The target is a Mor transcription activator family protein from Comamonadaceae.

Target sequence: MESVNENSAEISTKLDVAQRLSSVPVTEDVVAYTLACVLALAPRTSAAMVQTVERQVRDVFGGDEVWVASAAAQLRADRDQKIRRDYLAGERLELLQRRYSLSKRRLLQIVKS

Starting binder: MSKEEKKALLKQMEQIKEFARVIFFLWRKAMSRKIKKAGKKKKKKLKKEFKAMKKFMDSVMEDIEEAIEEVKEEIEND

This is the structural model for those sequences.
């Protein structure tokens, strides 16, 4: 017999998150979409402070998604460097898969390069 | 939610977390540029604002990671 946990509370929480995320309109504006999703994932987050973040980013970089893509590539490179350090330090692949949410195949590709 | 639906939700949450990191990274660069250009008095005010906002953004990332971990645990316990 499967353990009967208080699934009602957990189901309500997960259904609430999934429902909130599905309510966010998918748009080409990656910045606005992402920040709306952040509010959905962390509903106690100050919307005013999130709007301040958005405004300050746009003031410097505008709406051009080219700089977002470049920043994403840089952060992926930084992530990959941390993965290589963790691997060389002897951390187990199973831990790295969970920590970085990557497949074993992808992790091995990263550590080989 | 089925196990497959939970996995899809997790994937979406991880993508949102990654993009949020990008936006927060860009915010740090934007503020760094502003601070660099500012005069002494304004620079001090901007550094104070930067520290407070960074602490807020770190808290947001922690909340997102906690939500992600809850979904991961449910998938593993299925």
């Amino acid at each position: 017999m499967e353990s009967v946990n208080e699934n009602s509370a957990e189901i309500s929480t997960k259904l609430d998150v999934a429902q909130r995320l599905s309510s966010v309109p998918v748009t080409e504006d990656v910045v606005a979409y992402t920040l709306a999703c952040v509010l959905a994932l962390a509903p106690r987050t100050s919307a005013a402070m999130v709007q301040t973040v958005e405004r300050q980013v746009r003031d410097v970089f505008g709406g051009d998604e080219v700089w977002v893509a470049s920043a994403a590539a840089q952060l992926r490179a930084d992530r990959d460097q941390k993965i290589r350090r963790d691997y060389l330090a002897g951390e187990r692949l199973e831990l790295l898969q969970r920590r970085y949410s990557l497949s074993k195949r992808r992790l091995l590709q990263i550590v080989k390069s | 939610m089925s196990k497959e639906e939970k996995k899809a939700l997790l994937k979406q949450m991880e993508q949102i977390k990654e993009f949020a990191r990008v936006i927060f990274f860009l915010w740090r660069k934007a503020m760094s540029r502003k601070i660099k250009k500012a005069g002494k008095k304004k620079k001090k005010k901007l550094k104070k604002e930067f520290k407070a906002m960074k602490k807020f953004m770190d808290s947001v990332m922690e909340d997102i990671e906690e939500a992600i971990e809850e979904v991961k645990e449910e998938i593993e316990n299925d």

All structures and binding outcomes here are predictions, with no affinity measurements behind them.

Variant 1 makes p.Leu9Asn, p.Ile23Phe and p.Glu74Arg in the starting binder, the first parent. Leu9 rests on target Ala18, Ile23 packs against Val31, Thr34 and Leu35, and Glu74 forms a salt bridge with Lys14. The variant comes out far behind in the prediction. Asn9 stays on Ala18, Phe23 leaves Thr34 and reaches Val53, Glu54, Val57 and Trp67, and Arg74 loses the bridge. Burying a bulky ring, losing a nonpolar side chain or reversing a charge could each be responsible.

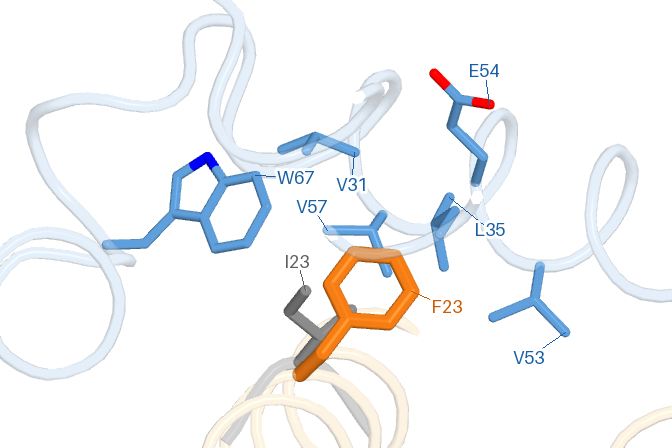
The p.Ile23Phe site near target Val31, Leu35, Val53 and Trp67, with the old binder overlaid on the new pose, the old side chain gray, the new one orange and target residues blue. Here and below, any dashes link polar atoms that lie close in one sampled model; the description keeps to bonds found in a majority of the models.

Variant 2 is p.Arg33Phe, replacing an arginine that lies against target Val60 and Phe61. It comes out level with the parent in the prediction and is not kept. Phe33 only grazes Val60, suggesting that the arginine's packing contributes little.

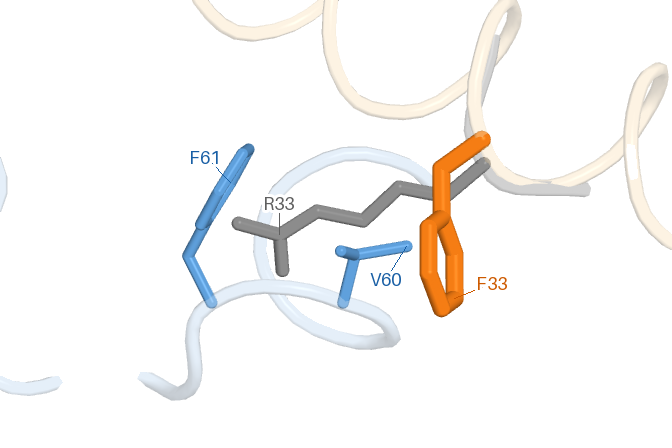
The p.Arg33Phe site beside target Val60 and Phe61.

Variant 3 combines p.Arg21Lys, p.Ala30Leu and p.Phe56Tyr. Arg21 brushes target Leu75, Ala30 meets Val60 and Phe61, and Phe56 covers Thr45, Ser46, Met49 and Val50. The prediction shows little change, so the parent stays. Lys21 has no stable contact, Leu30 meets target Gln56 and Val60, and Tyr56 keeps Met49 while hydrogen bonding to the Ser46 backbone. That bond may offset the lost packing.

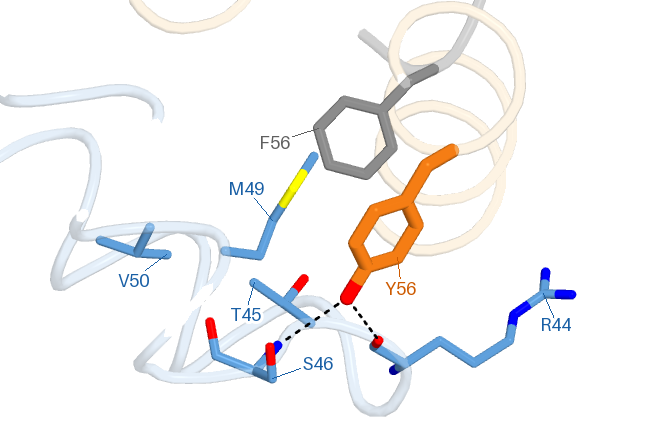
The p.Phe56Tyr site with target Thr45, Ser46, Met49 and Val50.

Variant 4 changes the same phenylalanine alone, with p.Phe56Met. This one comes out ahead in the prediction and becomes the parent. Of the ring's target partners, Met56 keeps only Met49, while binder Met1 gains target Leu15 and Ala18. A flexible side chain may settle more easily here, but the local contacts do not explain the gain.

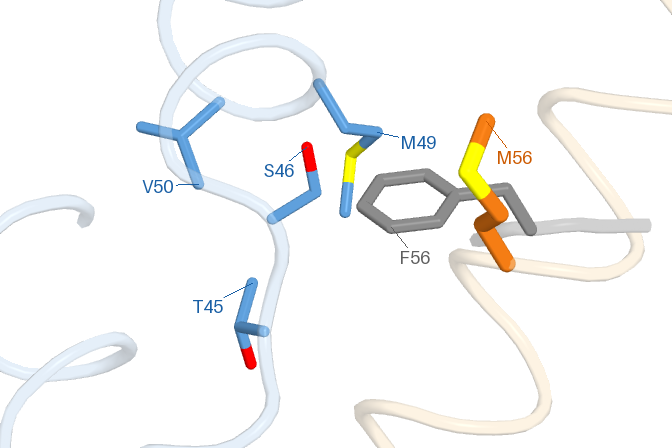
The p.Phe56Met site with target Thr45, Ser46, Met49 and Val50.

Variant 5, p.Met13Trp, alters a residue packed against target Val17 and Leu41. The prediction puts it far behind. Trp13 keeps both partners and adds Leu21, but binder Met1 loses Leu15 and Ala18, and binder Val22 loses Leu75. The rigid indole is probably too large for this site and disturbs the seating of the first helix.

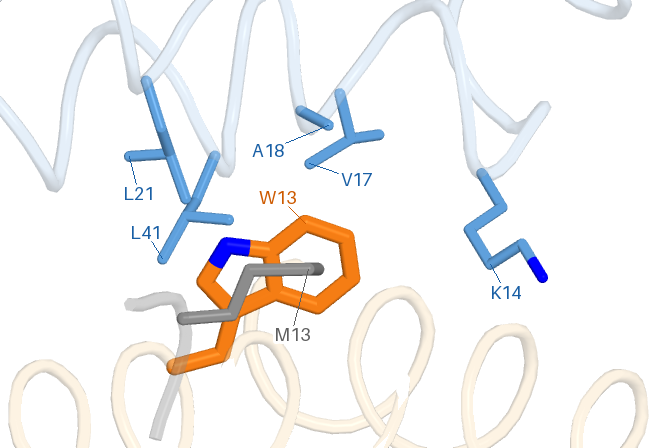
The p.Met13Trp site among target Val17, Leu21 and Leu41.

Variant 6 carries p.Phe24His, p.Arg33Glu and p.Val60Trp. Phe24 touches target Val53, Arg33 touches Val60 and Phe61, and the binder's own Val60 touches Thr45. Together the mutations come out far behind in the prediction. The pose shifts, His24 and Glu33 have no lasting contacts, and Trp60 reaches target Leu35, Val38 and Val53 while hydrogen bonding to Thr45. The large ring may force the shift, though the packing lost at the other positions could also matter.

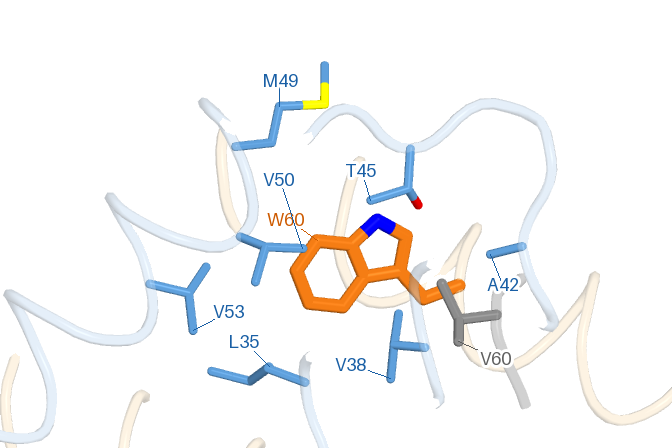
The p.Val60Trp site among target Leu35, Val38, Thr45 and Val53.

Variant 7 introduces p.Leu26Lys, p.Trp27Gln and p.Ala30Val. Leu26 packs on target Val57, Phe61, Val68 and Ala71; Trp27 lies on Val53 and Val57 and hydrogen bonds to Gln56; Ala30 meets Val60. The predicted result is about even, and the parent stands. Lys26 keeps Val57 and Phe61 and forms a salt bridge with Asp64, while Gln27 and Val30 retain their predecessors' partners. Lysine's hydrocarbon stem can apparently stand in for leucine, and position 27 seems not to need a ring.

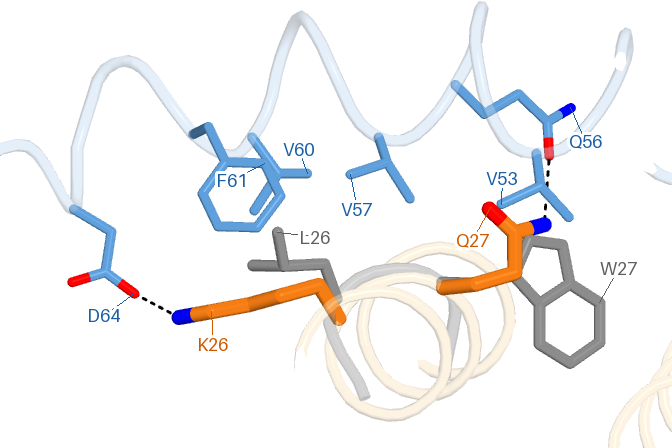
The p.Leu26Lys and p.Trp27Gln sites, overlaid on the new pose, near target Val53, Gln56, Val57, Phe61 and Asp64.

Variant 8 groups p.Phe19Val, p.Leu26Met and p.Ala67Gly. Phe19 sits on target Thr34, Leu26 packs as before, and Ala67 just reaches Leu41. In the prediction, this set comes out behind. Val19 keeps Thr34, Met26 touches Phe61 and Trp67 but not Val57, and Gly67 makes no steady contact. Reduced nonpolar packing could be the cause, as could glycine's tendency to loosen the second helix.

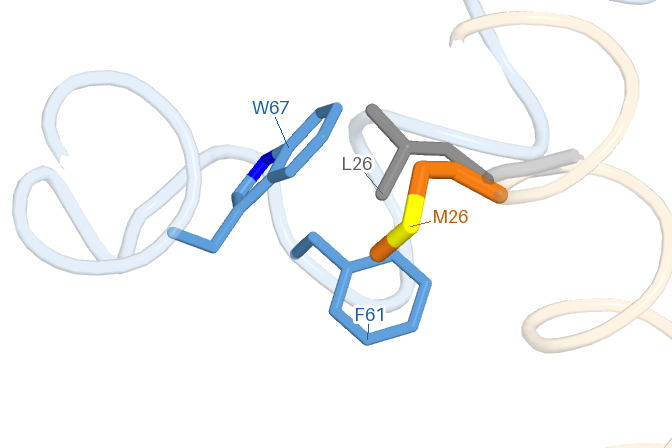
The p.Leu26Met site, overlaid on the new pose, beside target Phe61 and Trp67.

Variant 9 brings together p.Phe19Trp, p.Trp27Asn and p.Asp63Glu. Phe19 rests on target Thr34, Trp27 contacts Val53, Gln56 and Val57, and Asp63 touches Ala42 and forms a salt bridge with Arg44. The combination comes out ahead in the prediction, and all three mutations pass into the new parent. Trp19 adds Val30, and Asn27 keeps Val53 and the hydrogen bond to Gln56. Glu63 retains its partners, now also packing on Arg44 and hydrogen bonding to its backbone. Binder Phe24 and Met57 gain target Met49. Broader nonpolar cover and a longer reach to the target's loop are plausible reasons, but no mutation can be credited individually.

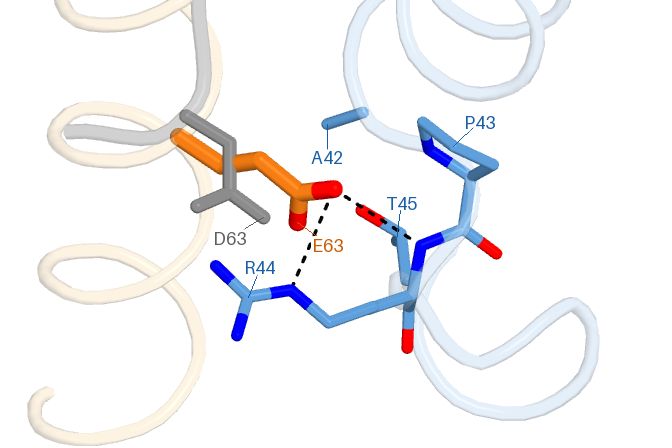
The p.Asp63Glu site beside target Ala42, Pro43, Arg44 and Thr45.

Variant 10 contains p.Gln12Arg, p.Glu18Lys and p.Leu26Lys. Gln12 skims target Leu21 and Tyr33, Glu18 has no regular partner, and Leu26 now packs on Val57, Phe61 and Trp67. It ties with the parent in the prediction and is set aside. Arg12 forms a salt bridge with target Asp78, Lys18 stays free, and Lys26 preserves the leucine's contacts. The new bridge may be too exposed to water to add much.

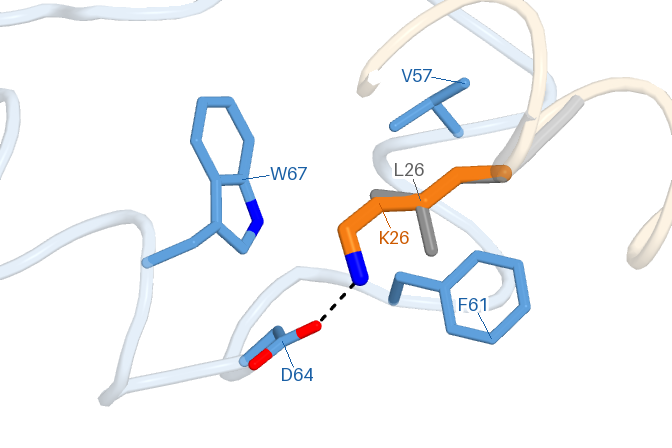
The p.Leu26Lys site, overlaid on the new pose, near target Val57, Phe61, Asp64 and Trp67.

Variant 11, p.Met56Phe, restores the starting residue where methionine touches target Met49. The prediction finds no clear difference, and Met56 is retained. The ring adds Thr45, while binder Phe24 and Met57 lose Met49. Methionine's earlier advantage therefore seems to depend on the surrounding sequence.

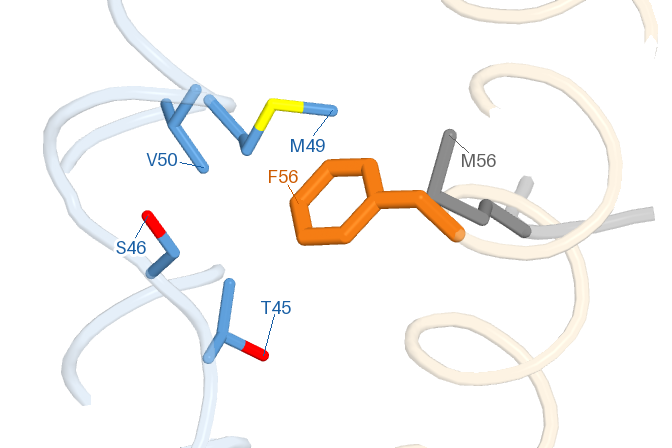
The p.Met56Phe site with target Thr45, Ser46, Met49 and Val50.

Variant 12 isolates p.Leu26Lys, at the leucine lying on target Val57, Phe61 and Trp67. It comes out even in the prediction, leaving the parent in place. Lys26 holds these contacts and adds a salt bridge to target Glu65. The site appears to accept a nonpolar stem with a charged tip, without rewarding the charge.

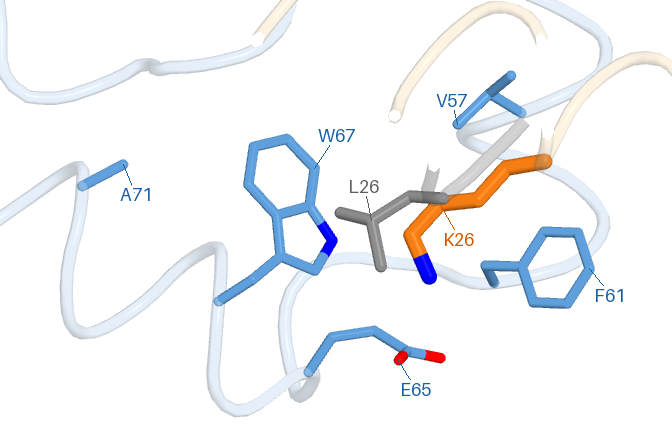
The p.Leu26Lys site near target Val57, Phe61, Glu65 and Trp67.

Variant 13 is p.Val22Ile, at a valine in only slight contact with target Trp67. The predicted standing hardly moves, and valine stays. Ile22 packs more fully on Trp67, but one extra methylene probably buries too little surface to matter.

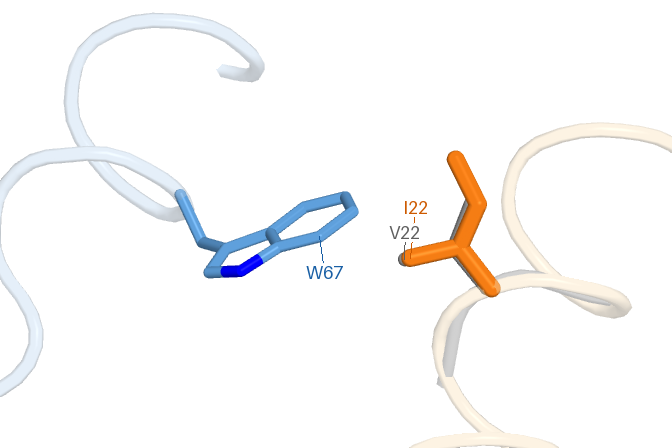
The p.Val22Ile site, overlaid on the new pose, beside target Trp67.

Variant 14 joins p.Lys34Glu, p.Met57Gln and p.Glu63Asp. Lys34 grazes target Gln56, Met57 packs on Met49, and Glu63 engages Ala42 and Arg44. Neither ahead nor behind in the prediction, the variant is dropped. Glu34 loses contact, Gln57 only brushes Val53, and Asp63 keeps just the salt bridge to Arg44. Either acid seems adequate at 63, which weakens the case that glutamate drove variant 9's gain.

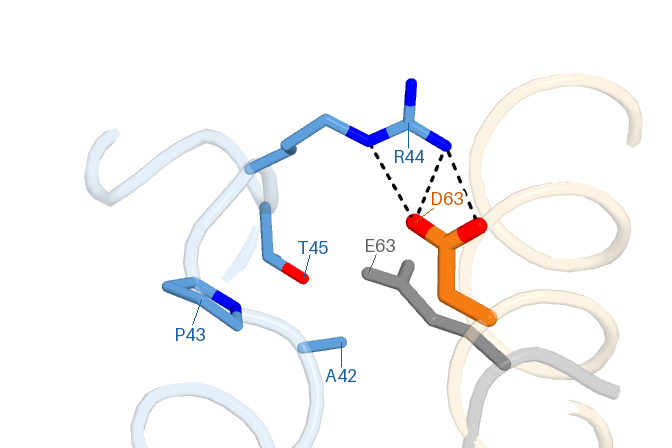
The p.Glu63Asp site beside target Ala42, Pro43, Arg44 and Thr45.

Variant 15, p.Lys45Glu, reverses the charge of a residue with no steady target contact. The prediction is essentially unchanged, and the parent remains. Glu45 has no partner either, which likely explains the indifference.

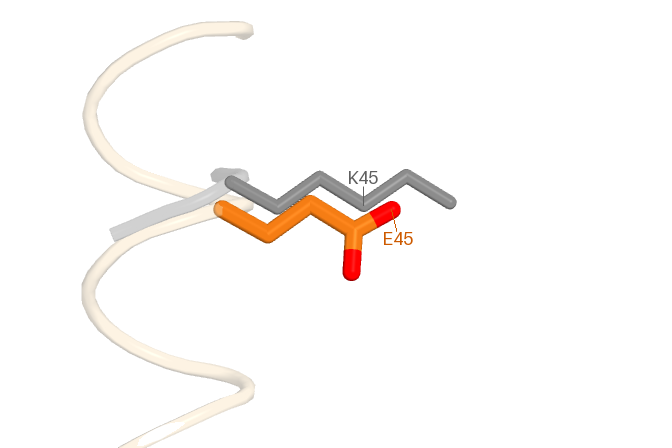
The p.Lys45Glu site, with no target residue near enough to draw.

Variant 16 makes p.Ile16Met, p.Glu63Lys and p.Ile64Asn. Ile16 packs against target Leu21, Cys37 and Leu41, Glu63 pairs with Arg44, and Ile64 covers Val38 and Leu41. It falls far behind in the prediction, and its pose is too uncertain for contacts to be assigned. Lysine could repel Arg44, asparagine is ill suited to a nonpolar patch, and methionine changes the shape at 16, but these effects cannot be separated.

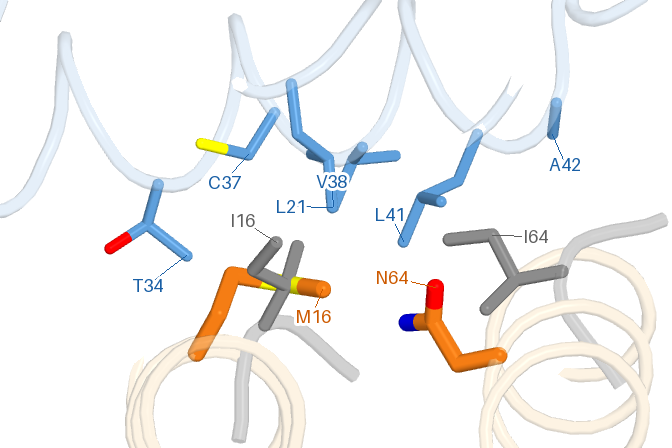
The p.Ile16Met and p.Ile64Asn sites near target Leu21, Cys37, Val38 and Leu41.

Variant 17 has p.Ala30Leu, p.Arg33Asn and p.Ile64Phe. Ala30 meets target Val60, Arg33 lies on Val60 and Phe61, and Ile64 sits on Val38 and Leu41. The parent stays well ahead, with the variant far behind in the prediction. Leu30 adds target Gln56, and Asn33 loses contact. Phe64 keeps its partners, but binder Met13 and Ile16 both lose Leu41. Since Leu30 and a replacement at 33 were tolerated earlier, crowding by Phe64 is the likeliest explanation, though unproven.

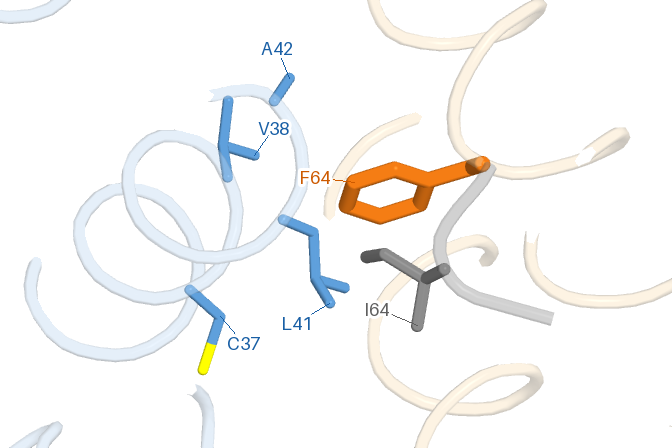
The p.Ile64Phe site among target Cys37, Val38, Leu41 and Ala42.

Variant 18 combines p.Ile16Val, p.Ile23Leu and p.Val60Lys. Ile16 contacts target Leu21, Cys37 and Leu41; Ile23 contacts Val31, Thr34, Leu35 and Trp67; binder Val60 contacts Thr45 and Met49. These mutations come out far behind in the prediction. Val16 no longer reaches Leu21, Leu23 adds Val57, and Lys60 keeps only Met49. A gap at 16 or a charge in largely nonpolar surroundings at 60 could account for the loss, and the altered branching at 23 may contribute.

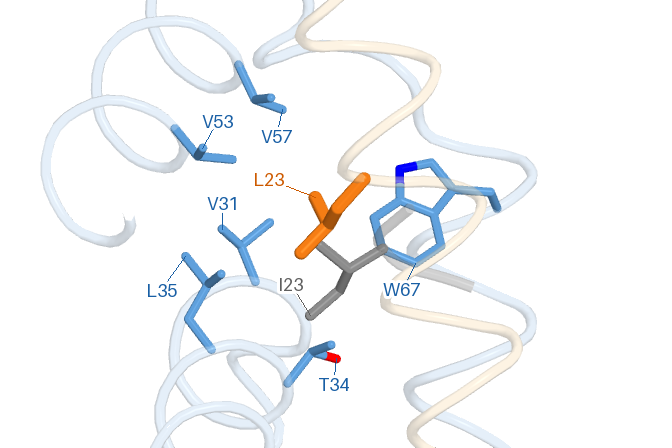
The p.Ile23Leu site among target Val31, Thr34, Leu35, Val57 and Trp67.

The best design is variant 9, carrying p.Phe19Trp, p.Trp27Asn, p.Phe56Met and p.Asp63Glu. It comes out far ahead of the starting binder in the prediction, with a confidently modelled interface.

Final binder: MSKEEKKALLKQMEQIKEWARVIFFLNRKAMSRKIKKAGKKKKKKLKKEFKAMKKMMDSVMEEIEEAIEEVKEEIEND

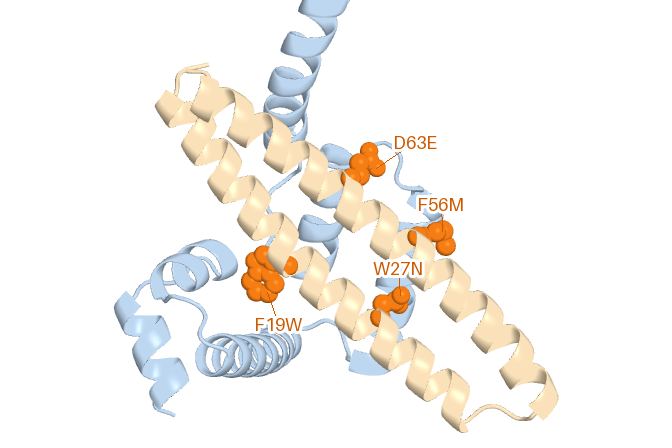
The final complex, with the target pale blue, the binder pale orange and side chains that differ from the start as orange spheres.

For this target, the predictions favor closely fitted, medium-sized nonpolar side chains at the core: binder Met13, Ile16 and Ile64 around target Leu41, Ile23 on Val31, Thr34, Leu35 and Trp67, and Val60 by Thr45 and Met49. Every variant that changes one of these falls far behind, although only position 13 is tested alone. Binder Phe24, Met53 and Met56 cover the target's Met49 and Val53 patch, with phenylalanine also acceptable at 56.

Around that core, the predictions favor a large aromatic at binder position 19 over target Val30 and Thr34, a hydrogen-bonding side chain at 27 facing Gln56, and leucine or lysine at 26 against Val57 and Phe61. Acids at 63 and 74 complement target Arg44 and Lys14, while binder positions 22, 30 and 45 tolerate the substitutions tried in at least one setting. The changes to avoid are bulky rings or polar groups in the core and positive charges opposite Arg44 or Lys14. Added contacts alone do not ensure better predicted binding, especially when they displace neighboring side chains.